# Designing a minibinder against a PadR-family transcription regulator

The target is the N-terminal domain of a PadR-type transcription regulator, a family of DNA-binding proteins that control gene expression. The binder is a minibinder of 71 residues. Every structure, contact and ranking described here comes from computer prediction, not from a laboratory measurement, so whether any of these designs really binds is unknown.

Target sequence: MATDRRASWLKGVLDLLVLSCLTEGESYGYAIAHTLDAAGLGHIKGGTLYPVLNRLEEAGLVRAEFRAAERGPGRRYYRLTDEGRATLRHQSAQWETFQDSVRRVLTTPGGER

Starting binder sequence: SPEEERLLRLAERLLAEGLRMVEAGAPIDAIFDLLQEAMAKSPVKPNPLREELFSEVFDLIEDYYERKRAQ

Predicted starting complex, target first:
């Protein structure tokens, strides 16, 4: 059993990262997972990613459309709603403040804890 | 409860369908997109049990898919 902390840390921010993947246009689940993996966040399992997408859709932050393909499989495309864009902006700012606080603690000499 | 039994039966049906699609050689992303569409059309309201069950269904299908590819 791996002790990779990355999966634990992602739990708190994955919704935000998924919204961020949609800022430049619509996308689909596999492409989102690939983007996150390419960014160094590791393989995101379908059982982790797809419930996030479902939750965001149910909250009205994304909208989905299934598009059949002429060849090959159809795809479920996601795009940000206006509420999703507003949420992304707000939560990104909150995350940056949190990030700065964590960084300060981690870079403090002496290791007080 | 009747709602929980309905969710369990739906989860079992989706798992069986997903595994059949793996056996038929469907790409994993196509399987997940179709299952997500089926979940979106479900009359069952969002709740923590629904999310937990569907997360497990997706993981089981993906685990099977990876095992089959490794052979």
């Amino acid at each position: 059993m791996a002790t990779d902390r990355r999966a634990s840390w992602l739990k708190g921010v994955l919704d935000l990262l998924v919204l961020s993947c949609l800022t430049e246009g619509e996308s689909y689940g596999y492409a989102i997972a690939h983007t996150l993996d390419a960014a160094g966040l590791g393989h995101i399992k379908g059982g982790t990613l797809y419930p996030v997408l479902n939750r965001l859709e149910e909250a009205g932050l994304v909208r989905a459309e299934f598009r059949a393909a002429e060849r090959g499989p159809g795809r479920r495309y996601y795009r940000l709603t206006d509420e999703g864009r507003a949420t992304l902006r707000h939560q990104s700012a909150q995350w940056e403040t949190f990030q700065d606080s964590v960084r300060r603690v981690l870079t403090t000499p002496g290791g007080e804890r | 409860s009747p709602e929980e039994e309905r969710l369990l039966r739906l989860a079992e049906r989706l798992l069986a369908e997903g595994l059949r699609m793996v056996e038929a050689g469907a790409p994993i992303d196509a399987i997940f997109d179709l299952l997500q569409e089926a979940m979106a059309k479900s009359p069952v309201k969002p709740n923590p049990l629904r999310e937990e069950l569907f997360s497990e269904v997706f993981d089981l299908i993906e685990d099977y898919y990876e095992r089959k590819r490794a052979q």

The site combines a target helix with neighboring strands and loops. The helix offers Tyr50, Pro51, Asn54, Arg55, Glu57 and Glu58, with Gly46 and Gly47 near its beginning. The strands add Phe66, Arg75, Arg76 and Tyr78, while His43, Lys45, Pro73 and Gly74 lie in loops. It is a mixed surface: greasy and aromatic patches sit among several positive charges, with a negative patch at Glu57 and Glu58.

The starting binder covers it with its second and third helices. On helix 2, binder Phe32 packs against Gly46 and Tyr50, Leu34 against Phe66, and Asp29 and Glu37 form salt bridges with Arg75 and Arg76. On helix 3, binder Arg50 pairs with Glu58, Glu51 with Arg55, and Asp63 with Lys45.

Each variant below is compared with the parent sequence, meaning the best design up to that point.

## Gln36Met

This edit replaces a polar side chain in the middle of binder helix 2 with a greasy one. The variant is superior to the parent sequence by the score and becomes the new parent. Gln36 hydrogen-bonds to target Tyr78 and to the backbone of Tyr50, and also packs on Tyr50 and Arg76. Met36 gives up both hydrogen bonds but keeps the packing and extends it to Asn54. A likely reason is that a flexible, nonpolar side chain suits the face of Tyr50 better than a polar one.

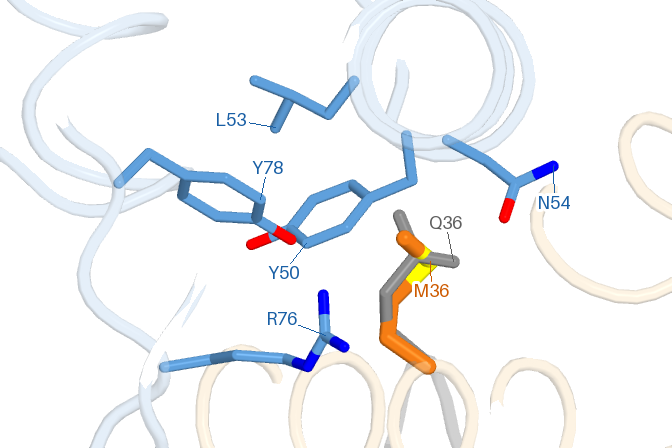
Gln36Met, with the old side chain in gray, the new one in orange and target residues in blue, including Tyr50, Asn54, Arg76 and Tyr78. Each close-up shows one of several predicted models, with close polar atoms joined by dashes; the discussion ignores those that don't recur across predictions.

## Ile28Val/Phe54Glu/Glu62Leu

Three edits arrive together: a slight trim on helix 2, a new charge in place of an aromatic ring on helix 3, and a greasy side chain in place of a charge farther along helix 3. By the score, the variant is far inferior, and the parent sequence stays. In the parent, Ile28 and Phe54 have no lasting contact with the target, while Glu62 hydrogen-bonds to His43 and to the backbone of Gly46. The model cannot place this variant with confidence, so its contacts explain nothing, and the blame cannot be divided among the edits.

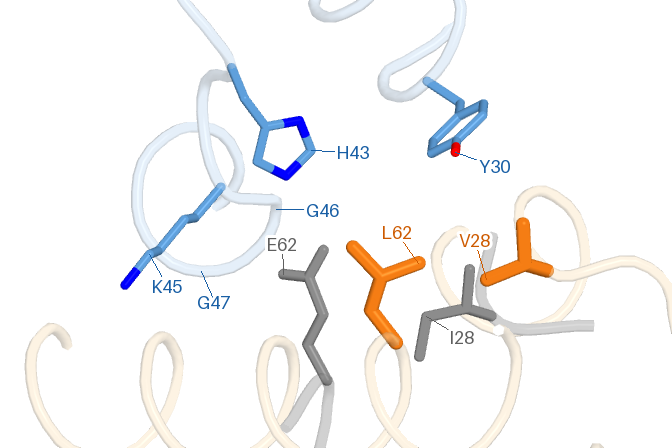
Ile28Val and Glu62Leu, shown with target residues Tyr30, His43, Lys45, Gly46 and Gly47.

## Phe32Met

Here the aromatic ring on helix 2 that faces Gly46 and Tyr50 becomes a flexible thioether chain. The result is inferior by the score, so Phe32 remains. Met32 still packs on Tyr50 but loses Gly46, and neighboring Met36 and Glu37 lose their packing on Arg76. The ring probably fills this spot more fully, since both side chains are nonpolar and only the shape differs much.

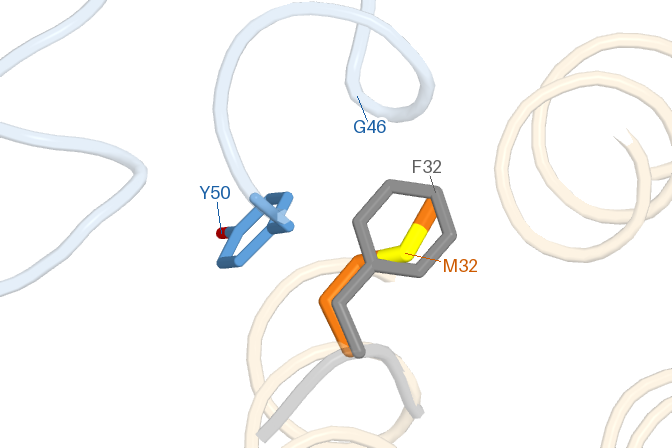
Phe32Met beside target residues Gly46 and Tyr50.

## Arg50Phe

At the start of binder helix 3, this edit exchanges a positive charge for an aromatic ring. The score hardly moves, and the parent sequence is kept. Arg50 forms a salt bridge with target Glu58; Phe50 cannot, and only grazes Asn54. Some contacts made by Glu37, Glu51 and Glu62 also disappear. The contacts alone would suggest a loss, so they do not explain why the variant holds level.

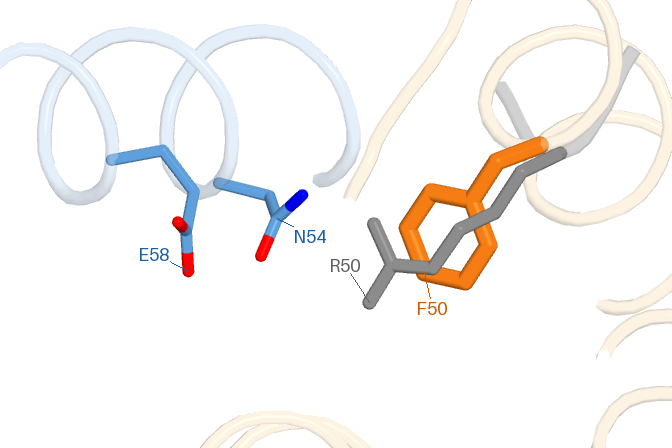
Arg50Phe beside target residues Asn54 and Glu58.

## Arg50Lys

The same position now swaps one positive side chain for another. This variant is superior by the score, and Lys50 joins the parent sequence. Lys50 keeps the salt bridge with Glu58, as its charge allows. Elsewhere, Ser55 no longer packs on Gly47 and Glu62 loses its hydrogen bond to His43. Nothing in the contact list accounts for the gain over arginine.

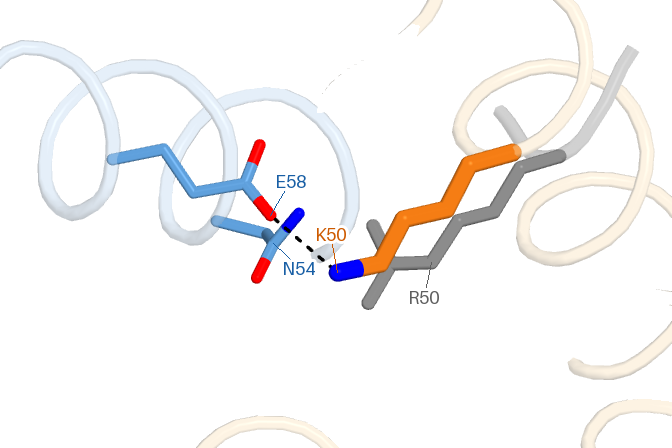
Arg50Lys beside target residues Asn54 and Glu58.

## Leu34Phe/Glu37Leu/Ala40Ile

These three edits all fall on helix 2 and all add greasy bulk or remove charge. The variant proves far inferior by the score, leaving the parent sequence unchanged. Leu34 packs on Phe66 in the parent, and Glu37 packs there too while pairing with Arg76; both replacements lose steady contact with the target. Ile40 merely brushes Asn54, Glu57 and Arg76. Losing the charge opposite Arg76 is a plausible part of the cost, but the edits are not separated here.

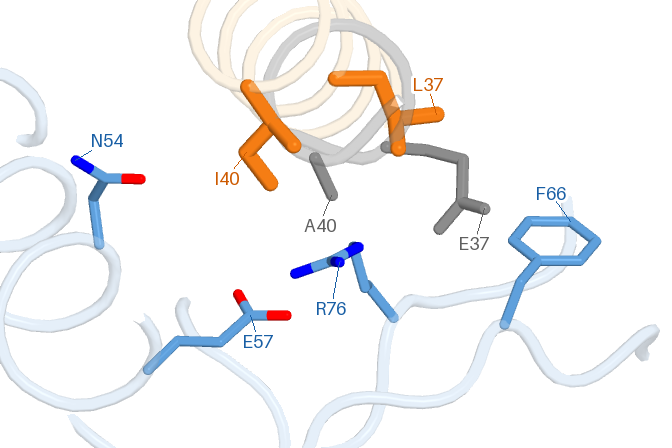
Leu34Phe, Glu37Leu and Ala40Ile, shown with target residues Asn54, Glu57, Phe66 and Arg76.

## Ala40Ser

This edit puts a small polar side chain on helix 2 where a small nonpolar one sits. By the score the two are about equal, and Ala40 stays. The alanine makes only faint contact with Glu57 and Arg76, whereas Ser40 gains a hydrogen bond to Arg76. That extra bond brings no clear predicted benefit, perhaps because Arg76 already has a charged partner in Glu37.

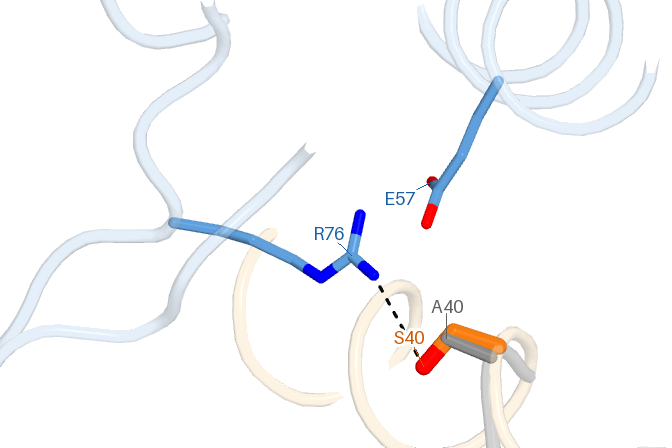
Ala40Ser beside target residues Glu57 and Arg76.

## Met39Val/Glu51Thr/Ser55Ala

One edit shortens a greasy side chain on helix 2, and two remove polar or charged groups from helix 3. The combination is far inferior by the score and is not carried forward. Val39 only skims Asn54, where Met39 packs firmly. Thr51 loses the salt bridge with Arg55 and most of the contact with Pro51. Ala55 packs on Gly47 but drops the hydrogen bond to its backbone. Any of these losses could matter, and this variant cannot rank them.

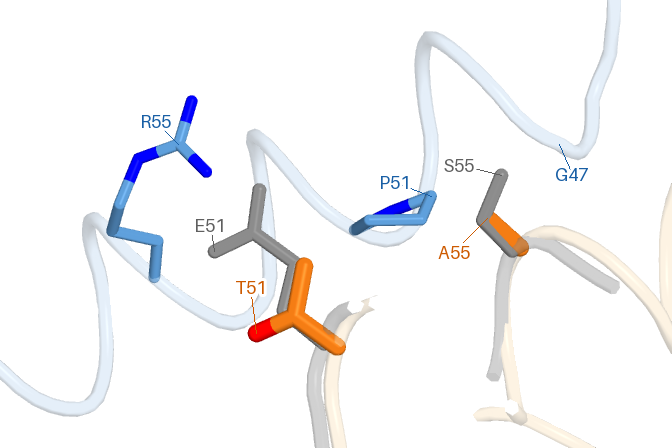
Glu51Thr and Ser55Ala, shown with target residues Gly47, Pro51 and Arg55.

## Asp33Ser/Asn47Gln/Ser55Ala

This set changes a charged residue on helix 2, a loop residue, and again Ser55 on helix 3. It comes out far inferior by the score, so the parent sequence holds. Ser33 still hydrogen-bonds to the backbone of Arg76 and packs on Arg75 and Arg76, but it no longer brings a negative charge to these two arginines, which may be costly. Residue 47 touches nothing before or after. Ala55 again trades its hydrogen bond for packing on Gly47, and Lys50 loses its salt bridge with Glu58.

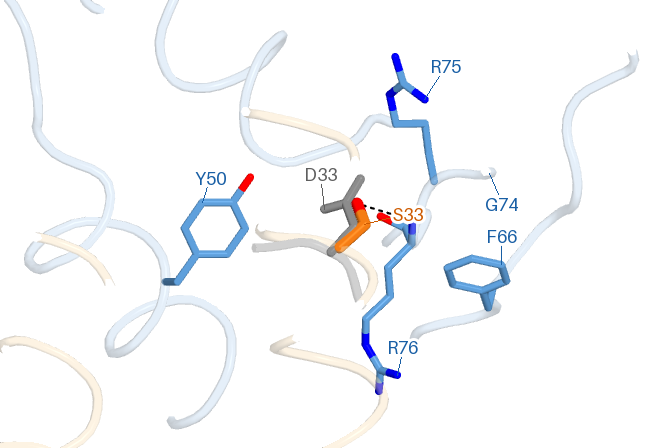
Asp33Ser, shown with target residues Tyr50, Phe66, Gly74, Arg75 and Arg76.

## Glu51Thr

Now the helix 3 edit at position 51 stands alone. It is far inferior by the score, and Glu51 stays. In the parent sequence, Glu51 packs on Pro51 and forms a salt bridge with Arg55; Thr51 barely reaches either. Threonine is shorter and uncharged, so it cannot replace that pairing. This edit by itself is enough for a large predicted loss, which makes it a strong suspect in the earlier triple variant.

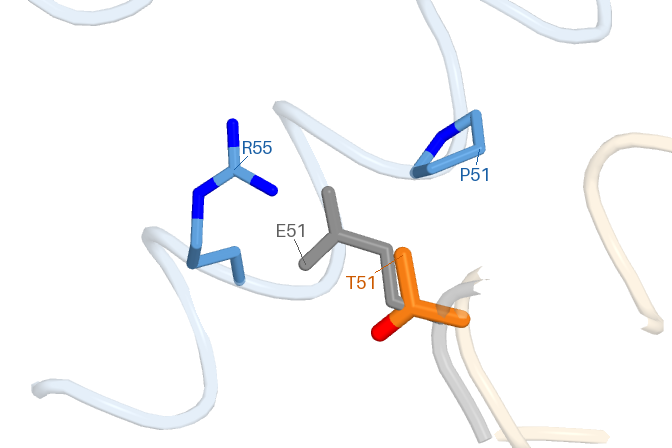
Glu51Thr beside target residues Pro51 and Arg55.

## Ala30Met

Near the start of helix 2, a tiny side chain becomes a long, greasy one. The two versions score about the same, and the parent sequence does not change. Both Ala30 and Met30 pack on target Pro73, so the added length brings no new listed partner, in keeping with the level result.

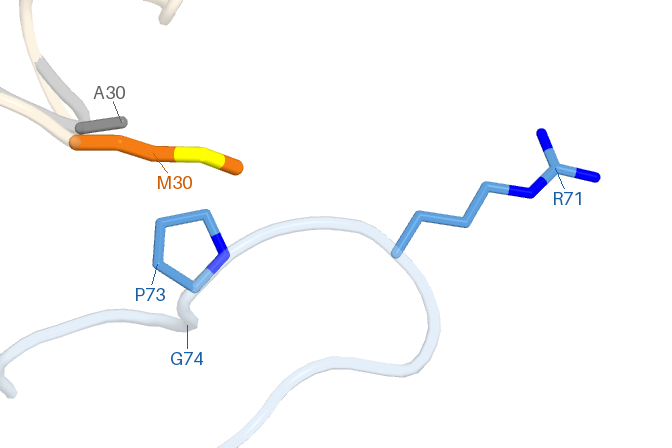
Ala30Met beside target residues Arg71, Pro73 and Gly74.

## Ala30Met/Phe54Ile/Ser55Ala

The Met30 edit returns with two changes on helix 3, an aromatic ring to a branched aliphatic chain and a serine to an alanine. Superior by the score, this variant becomes the parent sequence with all three edits. Phe54 barely meets Pro51, while Ile54 packs on both Pro51 and Asn54. Ala55 loses the hydrogen bond to the backbone of Gly47 and keeps only light contact. Because Met30 alone changes little, the gain probably involves the helix 3 pair, with Ile54's better packing a reasonable explanation, though the two are never separated.

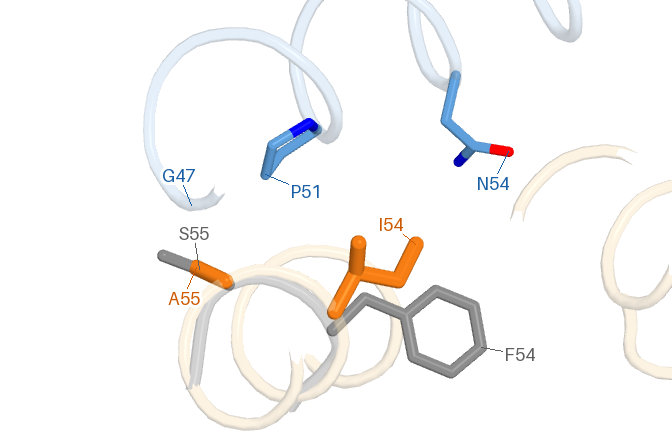
Phe54Ile and Ser55Ala beside target residues Gly47, Pro51 and Asn54.

## Glu37Ile

This edit turns an acidic side chain on helix 2 into a greasy one. The variant is inferior by the score, and Glu37 is retained. Ile37 still packs on Phe66 but cannot form the salt bridge with Arg76. Leu34 also loses its packing on Phe66, and Ile54 its packing on Pro51. The missing charge is the simplest explanation.

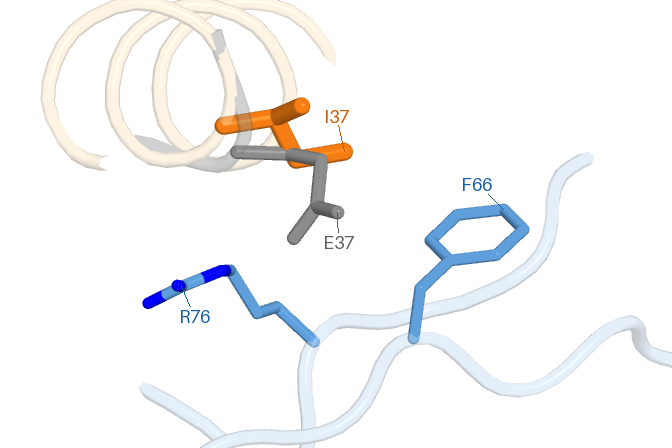
Glu37Ile beside target residues Phe66 and Arg76.

## Ala55Lys

A small residue on helix 3 gives way to a long, positively charged one. The score stays about level, and Ala55 remains. Lys55 packs on Gly47, where Ala55 only touches Gly47 and Pro51, but it finds no charged partner. The position seems tolerant of size and charge.

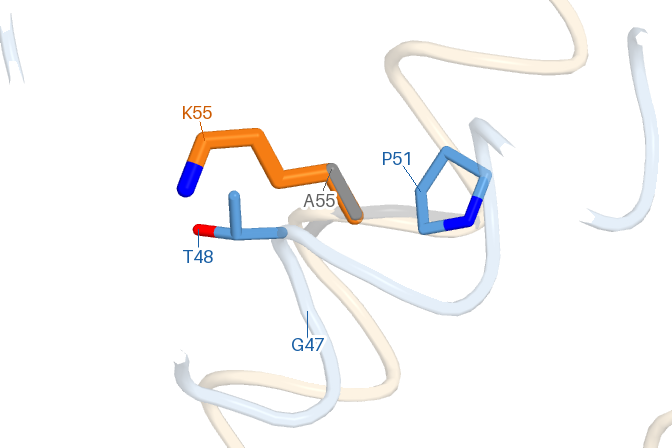
Ala55Lys beside target residues Gly47, Thr48 and Pro51.

## Met30Ala/Lys50Asp/Glu62Gln

This variant reverts Met30 to alanine, reverses the charge at position 50, and neutralizes Glu62. It is far inferior by the score, and the parent sequence stands. Ala30 still packs on Pro73, and Gln62 still hydrogen-bonds to the backbone of Gly46. Asp50, however, loses the salt bridge with Glu58 and has no steady contact. Placing a negative charge near another is the likeliest fault, though the edits are tested only together.

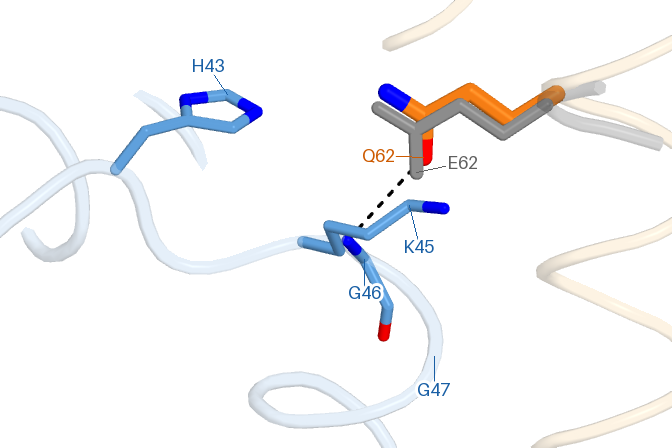
Glu62Gln, shown with target residues His43, Lys45, Gly46 and Gly47.

## Asn47Val

In the loop between helices 2 and 3, a polar side chain becomes a greasy one. There is no real difference by the score, and Asn47 is kept. Neither side chain has a steady target contact, which fits the result. Small packing losses by Asp33 on Arg75 and Glu51 on Arg55 do not shift the ranking noticeably.

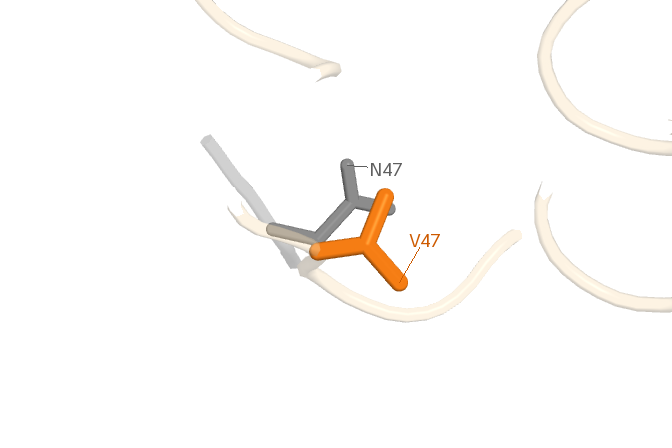
Asn47Val, with no target residue close enough to be drawn.

## Leu34Phe/Glu37Asp/Ile54Tyr

Two edits alter helix 2, one enlarging a greasy side chain and one shortening an acidic one, while the third puts a phenol ring on helix 3. The variant is far inferior by the score and is set aside. Asp37 keeps both the packing on Phe66 and the salt bridge with Arg76. Phe34 only grazes Phe66, and Tyr54 loses Pro51 and Asn54 altogether. The larger rings may fit poorly at these positions, but their effects cannot be told apart.

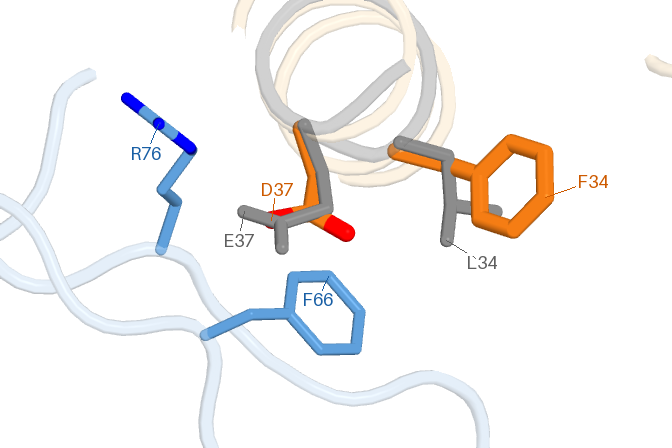
Leu34Phe and Glu37Asp beside target residues Phe66 and Arg76.

## The best design

The best design overall is the parent sequence formed by Ala30Met/Phe54Ile/Ser55Ala. Relative to the start, it carries Ala30Met, Gln36Met, Arg50Lys, Phe54Ile and Ser55Ala. It is far superior to the starting design by the score, and its interface is predicted with confidence.

Final binder sequence: SPEEERLLRLAERLLAEGLRMVEAGAPIDMIFDLLMEAMAKSPVKPNPLKEELIAEVFDLIEDYYERKRAQ

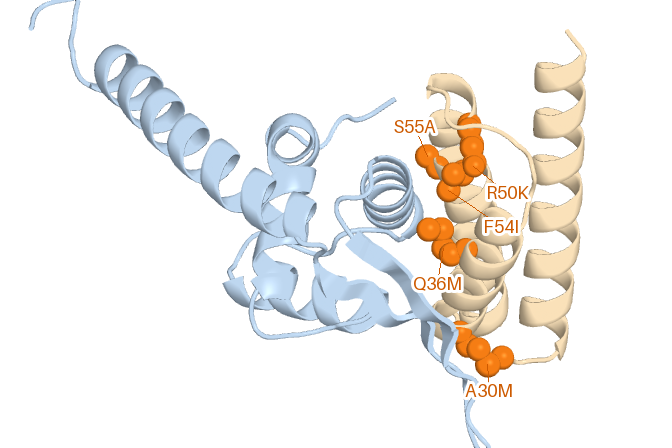
The whole final complex, with the target in pale blue, the binder in pale orange and the side chains that differ from the start as orange spheres.

## What this target wants from a binder

The predictions favor a binder that matches the target's charges around a greasy center. At that center, position 32 prefers phenylalanine to methionine against Gly46 and Tyr50, and position 36 prefers methionine to glutamine against Tyr50, Asn54 and Arg76. Leucine at 34 and isoleucine at 54 are the best choices seen; larger rings there appear only in poor combinations, so the warning against them is tentative.

Acidic side chains suit the target's arginines. Glu51, facing Arg55, has the clearest support, since threonine alone causes a large predicted loss. Glu37, facing Arg76, is also worth keeping, as isoleucine alone does worse. Asp33 probably belongs with them, but its replacement is tested only in company.

Opposite Glu58, lysine at position 50 is the best option tried. Arginine and phenylalanine rank close to each other behind it, so the salt bridge is not the whole story, while aspartate looks risky. Positions 30, 40, 47 and 55 each accept at least one swap with little predicted change, which makes them better places to adjust other properties than to seek large gains. The main things to avoid are losing the acids that face arginines and assuming that one more hydrogen bond, or a bigger side chain, must help.